# Reading a nanobody interface with a HicA toxin

The target is a bacterial HicA family toxin from a type II toxin-antitoxin system. The site spans a helical surface and the neighboring strands, and the binder is a 121-residue nanobody.

Target sequence: MRIRNLIAQLEDAGFVLVRTRGDHRIYEYRDATDHHLIAEVTIAGHDPDNAPPYLIREVRDAIEAAGGTWED

Starting nanobody: QVQLVESGGGMVQPGGSLRLSCAASGFTLILYRMSWVRRAPGKGPEWVSYISYLGSYTDYADSVKGRFTISRDNAKNTLYLQMNSLKPEDTALYYCARLRRDDGDPEPDIWGQGTQVTVSS

Structure prediction before any mutation:
Amino acid sequence: MRIRNLIAQLEDAGFVLVRTRGDHRIYEYRDATDHHLIAEVTIAGHDPDNAPPYLIREVRDAIEAAGGTWED
Amino acid sequence: QVQLVESGGGMVQPGGSLRLSCAASGFTLILYRMSWVRRAPGKGPEWVSYISYLGSYTDYADSVKGRFTISRDNAKNTLYLQMNSLKPEDTALYYCARLRRDDGDPEPDIWGQGTQVTVSS
Repeated sequence: MRIRNLIAQLEDAGFVLVRTRGDHRIYEYRDATDHHLIAEVTIAGHDPDNAPPYLIREVRDAIEAAGGTWED
Repeated sequence: QVQLVESGGGMVQPGGSLRLSCAASGFTLILYRMSWVRRAPGKGPEWVSYISYLGSYTDYADSVKGRFTISRDNAKNTLYLQMNSLKPEDTALYYCARLRRDDGDPEPDIWGQGTQVTVSS
């Protein structure tokens, strides 16, 4: 799975890119009403790269913690 | 008001097992990724284990891999560390740590007073 596909799933789940620090992109999911932070995940690497297995697990965990759906 | 309280430490013989608990209050545990950290006598802090929001991903220091298991029960607001095949080198004060949000780096922002684990014959 490529990093661009992880990012597409994050965005579909309602995560928003809020910061970039070097090659690290920080995505957040916030409550729609009071905007409190519910989950965050950091994406290291570039869109055409293959995502390492730990990152795939972290993204899935964050999406599901936010109440979203993960697609294999 | 935000508090982490570790328990379950004690004295055990080498090869023994202990289960540590970390009770969170004043905040909702599922909103945070968590870690266990330990401090052996005369040494600095050593990262032990990490767990994601739902526990789908866990990671361990090489020195404990295969012997320790991190878990969480978000409904009970509690973090756990199952420690098997304990060695004298595992003797330390064990802390659970809440990892800071909004920075990308998993650094602790709060931790408890710790629970002592002593492994000796």

All structures and binding effects here are computed, and none has been checked by experiment. Residues are numbered sequentially along each chain, without an antibody numbering scheme.

In the starting model, the nanobody's CDR2 loop lies against the target's helical surface around E58, D61 and A65. CDR1 meets target strand residues I38 and E40, while CDR3 reaches the target's R21, L37 and E40. Each variant is made from the best design so far, the current lead, and compared with it.

1. Does Y53V compromise binding relative to the starting design? Yes, predicted binding falls sharply. The binder's Y53, in CDR2, rests against target A39, A62 and A65 and hydrogen bonds to the backbone of target E40. Valine is probably too short to span that patch, and it has no hydroxyl. The variant cannot be placed reliably on the target.

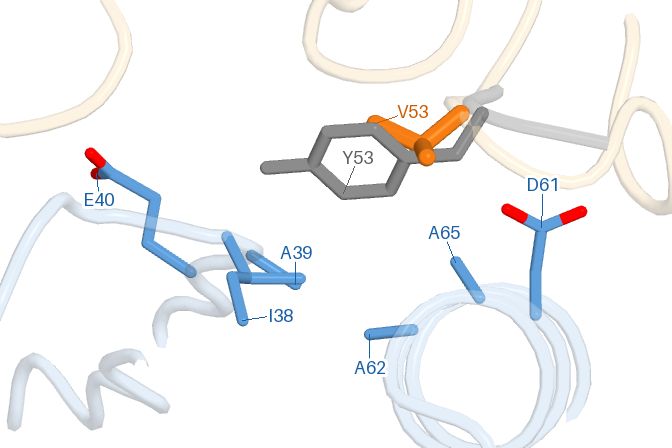
Y53V laid onto the lead's pose, with the old side chain in gray, the new one in orange and target residues, including A39, E40 and A62, in blue. In every panel, a dashed line is a polar contact in that particular model; the text goes by what most predictions agree on, which may be fewer bonds.

2. Claim: Y53F makes a better binder than the current lead. Agree or disagree? Disagree; it is predicted to bind far worse. Phenylalanine keeps the ring that covers the target's alanines and removes only the hydroxyl, yet no dependable binding mode remains. This suggests that the hydrogen bond to the backbone of target E40 is an important anchor.

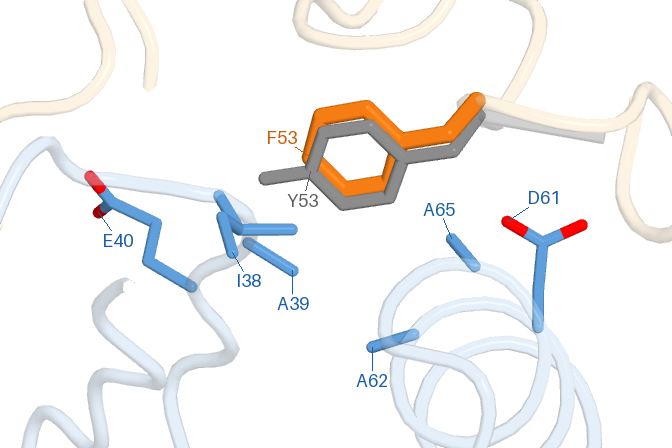
Y53F on the lead's pose, near target A39, E40, A62 and A65.

3. Would L54K bind any differently from the current lead? Yes, much more weakly, by prediction. The binder's L54, also in CDR2, lies against target D61, E64 and A65, with its backbone bonded to D61. Lysine might seem a natural partner for those acids, but the variant's placement is uncertain. Leucine's compact, nonpolar shape may matter more here than an opposite charge.

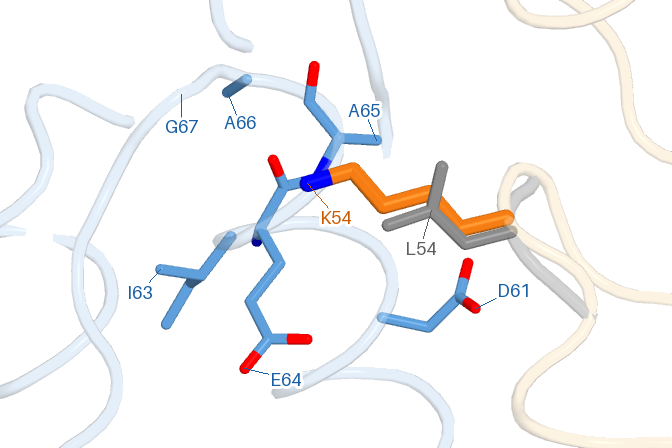
L54K on the lead's pose, beside target D61, E64 and A65.

4. R33Q+L54T: good idea or bad idea for binding? Bad idea; modeled binding drops steeply. In the lead, R33 of CDR1 forms a salt bridge with target E40. Glutamine removes that charge, while threonine offers the target helix less nonpolar surface than leucine. Either loss could explain why no convincing complex emerges.

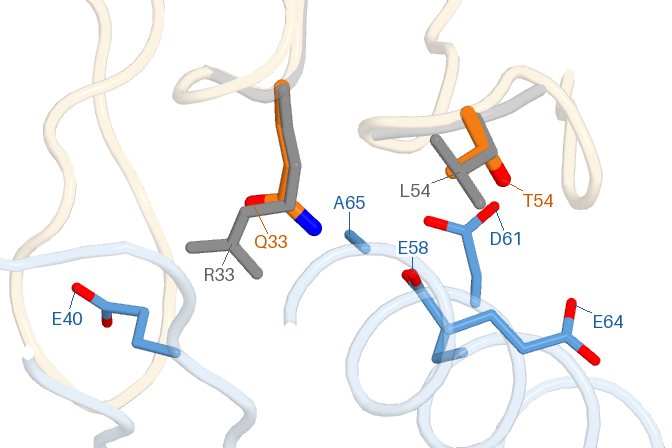
R33Q+L54T on the lead's pose, with target E40, E58, D61 and E64.

5. Does Y53F+G104H compromise binding? Yes, the predicted loss is large. The binder's G104, in CDR3, only grazes target I26 and T42. Histidine could reach farther, but the model is too uncertain to show where it goes. Since Y53F does similar damage alone, we learn only that G104H does not rescue it.

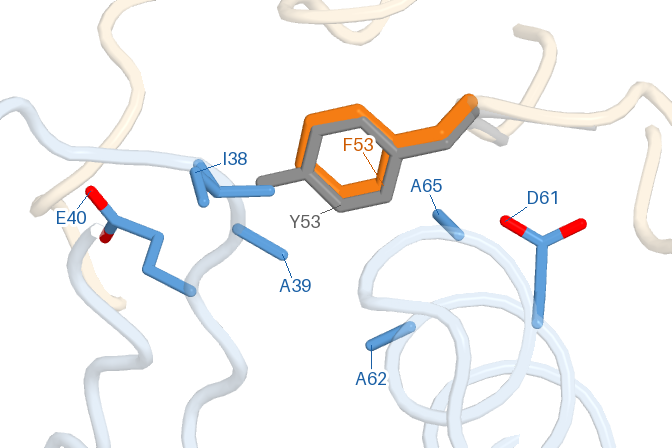
The Y53F substitution on the lead's pose, near target A39, E40 and A62.

6. Claim: Y53V+S56D outperforms the current lead. Agree or disagree? Disagree; computed binding is far worse, with no clear docking position. The binder's S56, in CDR2, hydrogen bonds to target D61 through both backbone and side chain. Aspartate would put one negative charge beside another, although Y53V alone is enough to account for the result.

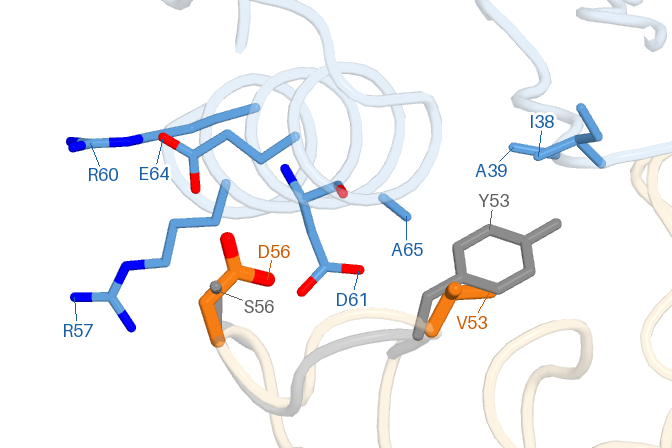
Y53V+S56D on the lead's pose, with target A39, R57, R60 and D61.

7. Would S56D+R101Y change how well the nanobody binds? Yes, it is expected to bind much more weakly. The binder's R101, in CDR3, leans on target L37 and hydrogen bonds to its backbone. Tyrosine may not reproduce that bond, and the new aspartate may repel target D61. The variant has no trustworthy pose, and the two effects cannot be separated.

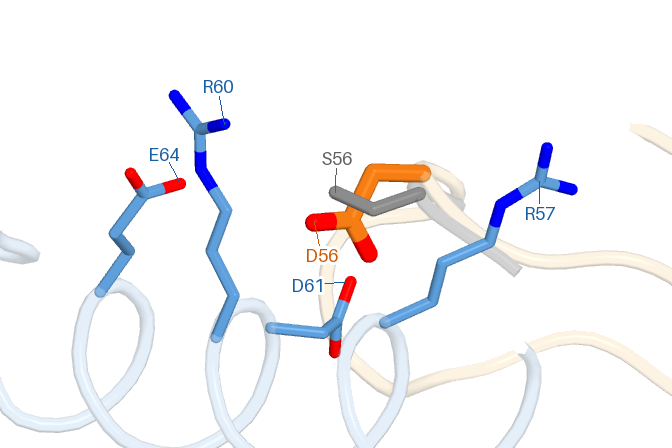
The S56D substitution on the lead's pose, among target R57, R60, D61 and E64.

8. How about S56F, good idea or bad? Bad idea; predicted affinity falls a long way. Serine's small side chain sits directly against target D61 and hydrogen bonds to it. Phenylalanine cannot make that bond and probably crowds the CDR2 turn, which would explain why the model no longer settles on a fit.

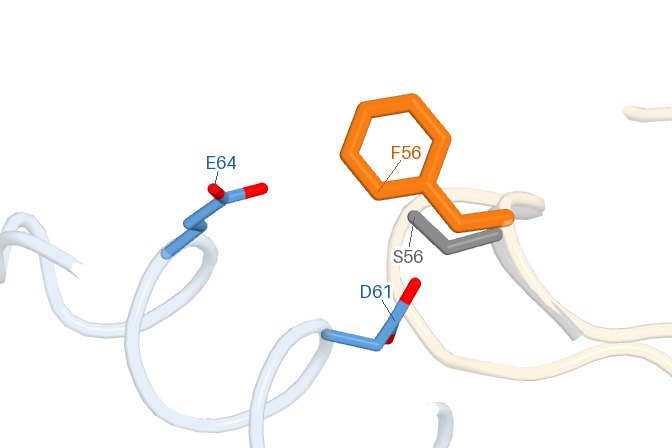
S56F on the lead's pose, beside target D61 and E64.

9. Does R33G compromise binding? Yes, severely, according to the prediction. Glycine removes the CDR1 side chain that pairs with target E40, and the nanobody's position becomes uncertain. This single substitution shows that R33 matters in its own right, plausibly through its charge, though glycine could also loosen the local backbone.

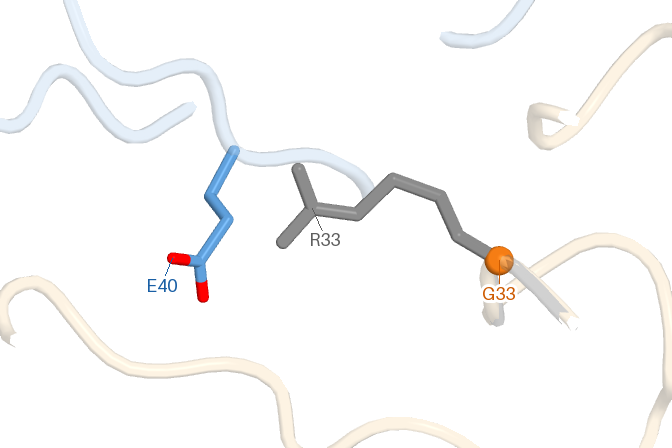
R33G on the lead's pose, with target E40.

10. Claim: S56H improves on the current lead. Agree or disagree? Disagree; modeled binding is much poorer. Unlike phenylalanine, histidine can donate a hydrogen bond, so in principle it could replace serine as a partner for target D61. No reliable complex results, which suggests that polarity cannot make up for a bulky ring here.

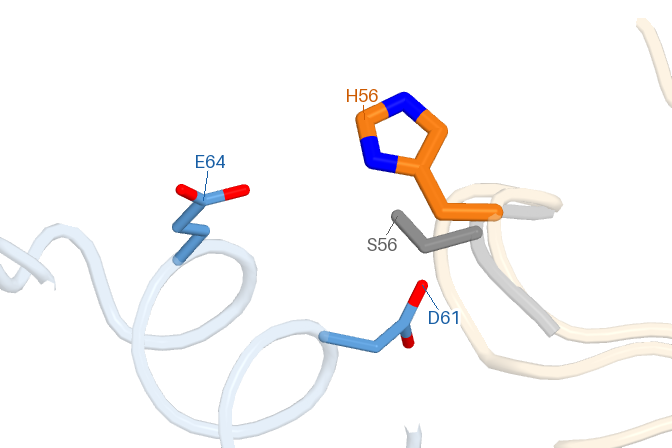
S56H on the lead's pose, next to target D61 and E64.

11. Would S56N bind any differently? Yes, far more weakly in the prediction, and without a well-defined pose. Asparagine is neutral, polar and only modestly larger than serine. That even this change is so costly suggests the turn has very little room, or needs a precise shape, where it meets target D61.

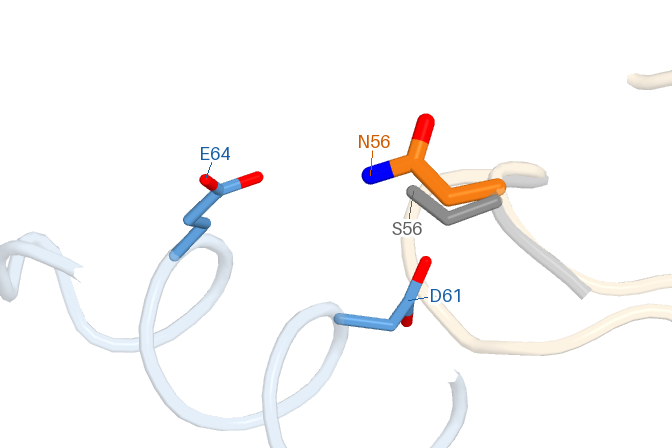
S56N on the lead's pose, alongside target D61 and E64.

12. R33Q+D102S: good idea or bad idea? Bad idea; computed binding drops heavily. Both binder positions contact target E40 in the lead, R33 by a salt bridge and D102, in CDR3, through its backbone. The variant's contacts cannot be read with confidence. R33G makes the lost arginine a reasonable suspect, but this pair does not isolate it.

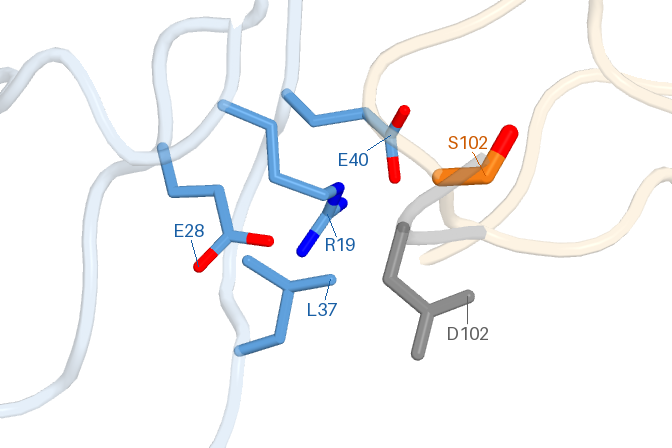
The D102S substitution on the lead's pose, with target R19, E28, L37 and E40.

13. Does L54D+S56G compromise binding? Yes, it is predicted to be far weaker. Aspartate brings a negative charge to where leucine touches the target's acidic D61 and E64, and glycine gives up serine's side-chain bond to D61. Repulsion is a plausible cause, but with two changes and no credible pose, the blame stays unassigned.

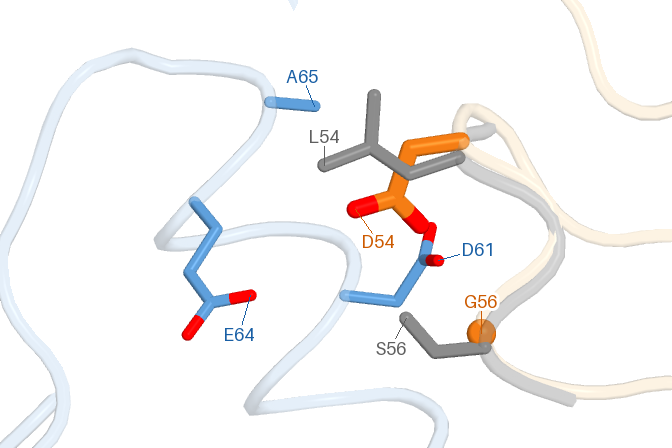
L54D+S56G on the lead's pose, near target D61, E64 and A65.

14. Claim: L54I+G104V binds better than the current lead. Agree or disagree? Disagree; expected binding is much worse, and the placement is unreliable. Isoleucine branches closer to the backbone than leucine and may sit poorly against target D61, E64 and A65. Valine may restrict CDR3 near target I26 and T42. Either could be responsible, and the starting design remains the lead.

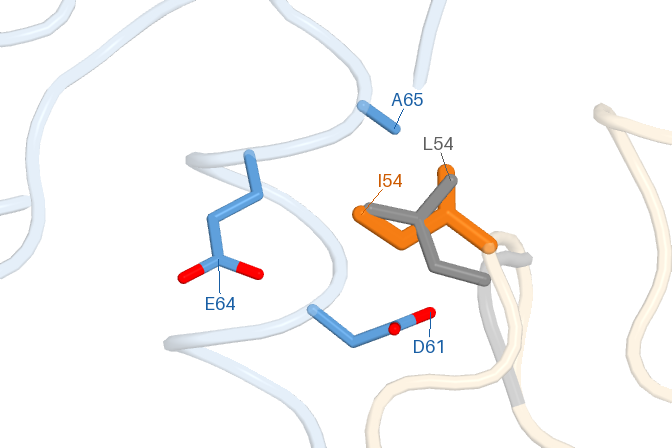
The L54I substitution beside target D61, E64 and A65.

15. Would D102S+D103G bind any differently? Yes, it is predicted to bind more strongly. In CDR3, S102 keeps the backbone bond to target E40 and adds a hydrogen bond to target E28. G103 gives up a salt bridge with target R21 and only brushes the surface. Shedding two negative charges near E28 and E40 may outweigh that loss. Both substitutions carry forward.

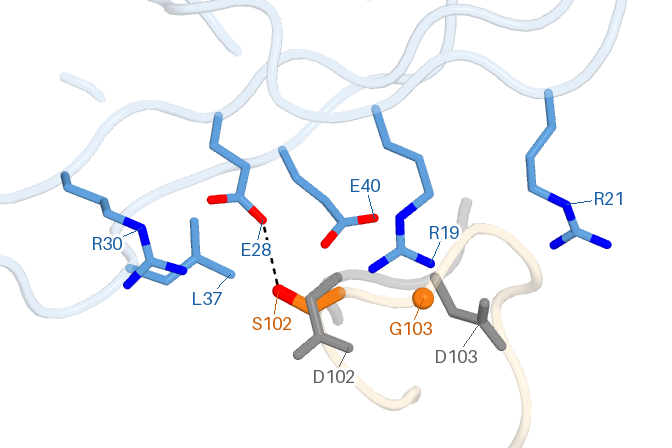
D102S+D103G among target R19, R21, E28 and E40.

16. Y57N+R100S: good idea or bad idea? Good idea; predicted affinity rises. The binder's Y57, in CDR2, rests against target Y54, R57 and E58. Asparagine instead hydrogen bonds to the target's R57, E58 and Y54 backbone, which seems to suit this polar patch. Binder position 100, in CDR3, makes no lasting contact before or after. Elsewhere, binder R33 gains a salt bridge with target E58 and binder G103 a backbone bond to target E40, while binder S102 loses its bonds to E28 and E40. The pair shares the credit and joins the lead.

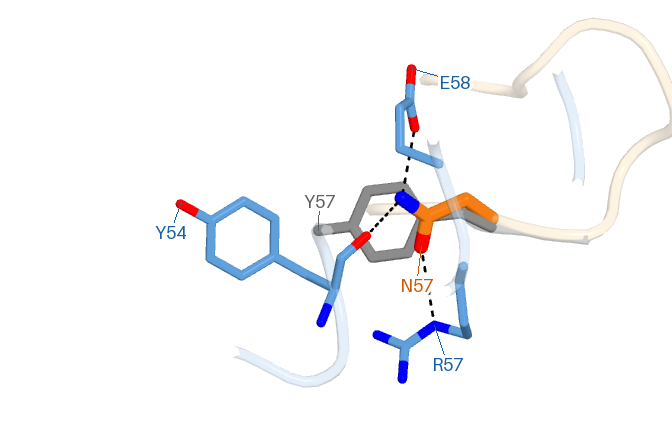
The Y57N substitution with target Y54, R57 and E58.

17. Does S56G compromise binding relative to the current lead? No, it is a predicted improvement, and it is kept. Glycine loses serine's side-chain contacts with target D61 but retains the backbone hydrogen bond. The hydroxyl is therefore dispensable in this design, and small size or backbone freedom probably matters more. That fits the larger residues' poor showing and casts suspicion on L54D in variant 13, although the surrounding sequence has since changed.

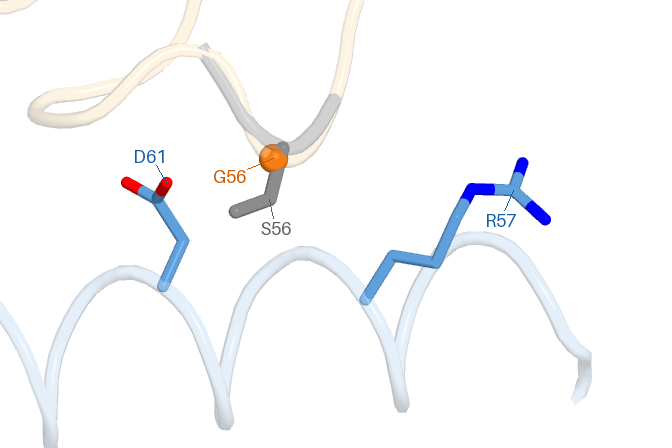
S56G beside target R57 and D61.

18. Claim: P106L makes a better binder than the current lead. Agree or disagree? Agree; modeled binding improves. Neither proline nor leucine at this CDR3 position touches the target consistently, so direct contacts do not explain the gain. However, binder D105 now forms a salt bridge with target R21, and binder R33 adds a hydrogen bond to the backbone of target E40. Removing proline's constraint may let the loop settle differently. P106L carries forward.

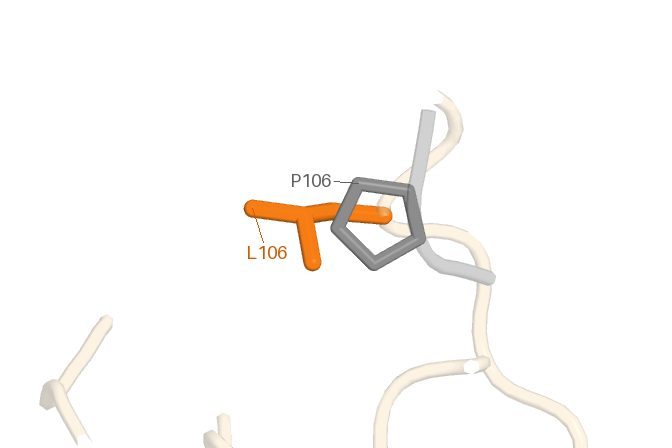
P106L, with no target residue close enough to be drawn.

19. Would Y53L+G56A bind any differently? Yes, the prediction is for much weaker binding, with no secure placement. Leucine cannot supply tyrosine's hydrogen bond to the backbone of target E40, and alanine adds a methyl group to the turn beside target D61. Both explanations fit earlier variants, but neither is isolated here. The current lead stands.

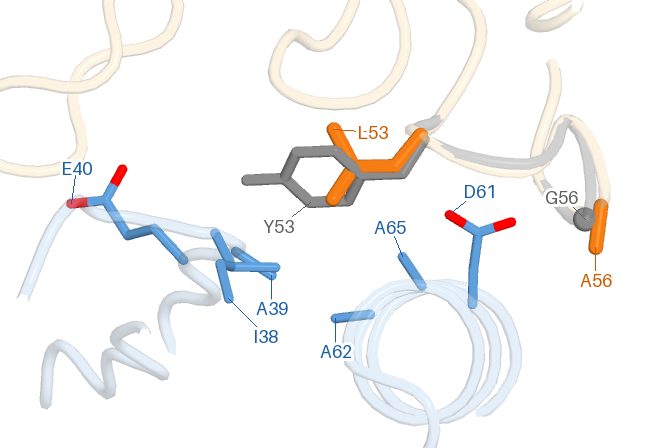
Y53L+G56A on the lead's pose, near target A39, E40, D61 and A65.

The best design overall is variant 18, which carries S56G+Y57N+R100S+D102S+D103G+P106L. It is predicted to bind far better than the start, and its interface is modeled with confidence.

Final nanobody: QVQLVESGGGMVQPGGSLRLSCAASGFTLILYRMSWVRRAPGKGPEWVSYISYLGGNTDYADSVKGRFTISRDNAKNTLYLQMNSLKPEDTALYYCARLSRSGGDLEPDIWGQGTQVTVSS

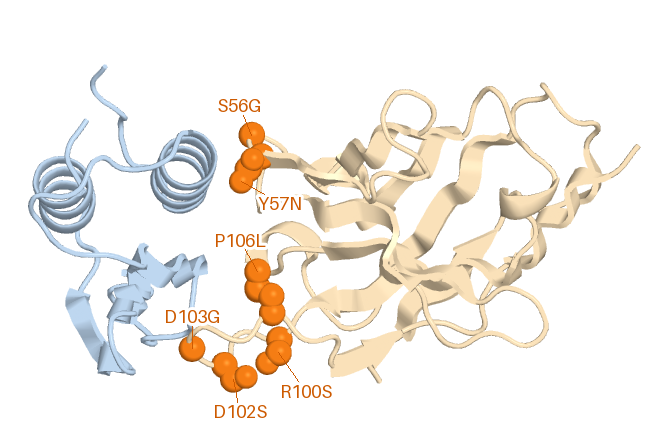
The whole final complex, with the target in pale blue, the binder in pale orange and side chains that differ from the start as orange spheres.

So what does this target want from a binder? The predictions favor a compact CDR2 turn around target D61, held by the binder's S52 side chain and the backbone of positions 53 through 56. Within it, they favor tyrosine at 53 for both ring and hydroxyl, leucine at 54 against the helix, and glycine at 56. Arginine at binder position 33 links the target's E40 and E58, and asparagine at 57 appears to suit the polar patch nearby, though it is tested only alongside R100S.

In CDR3, the predictions favor small, neutral residues at 102 and 103, taken together, and leucine over proline at 106. Binder R101 and D105 hold the target's L37 and R21, while outside that loop binder L31 and Y50 meet target I38 and E58, though none of these four is tested alone. The changes the predictions most clearly warn against are removing R33, losing the Y53 hydroxyl, putting lysine at 54, and placing anything larger than serine at 56.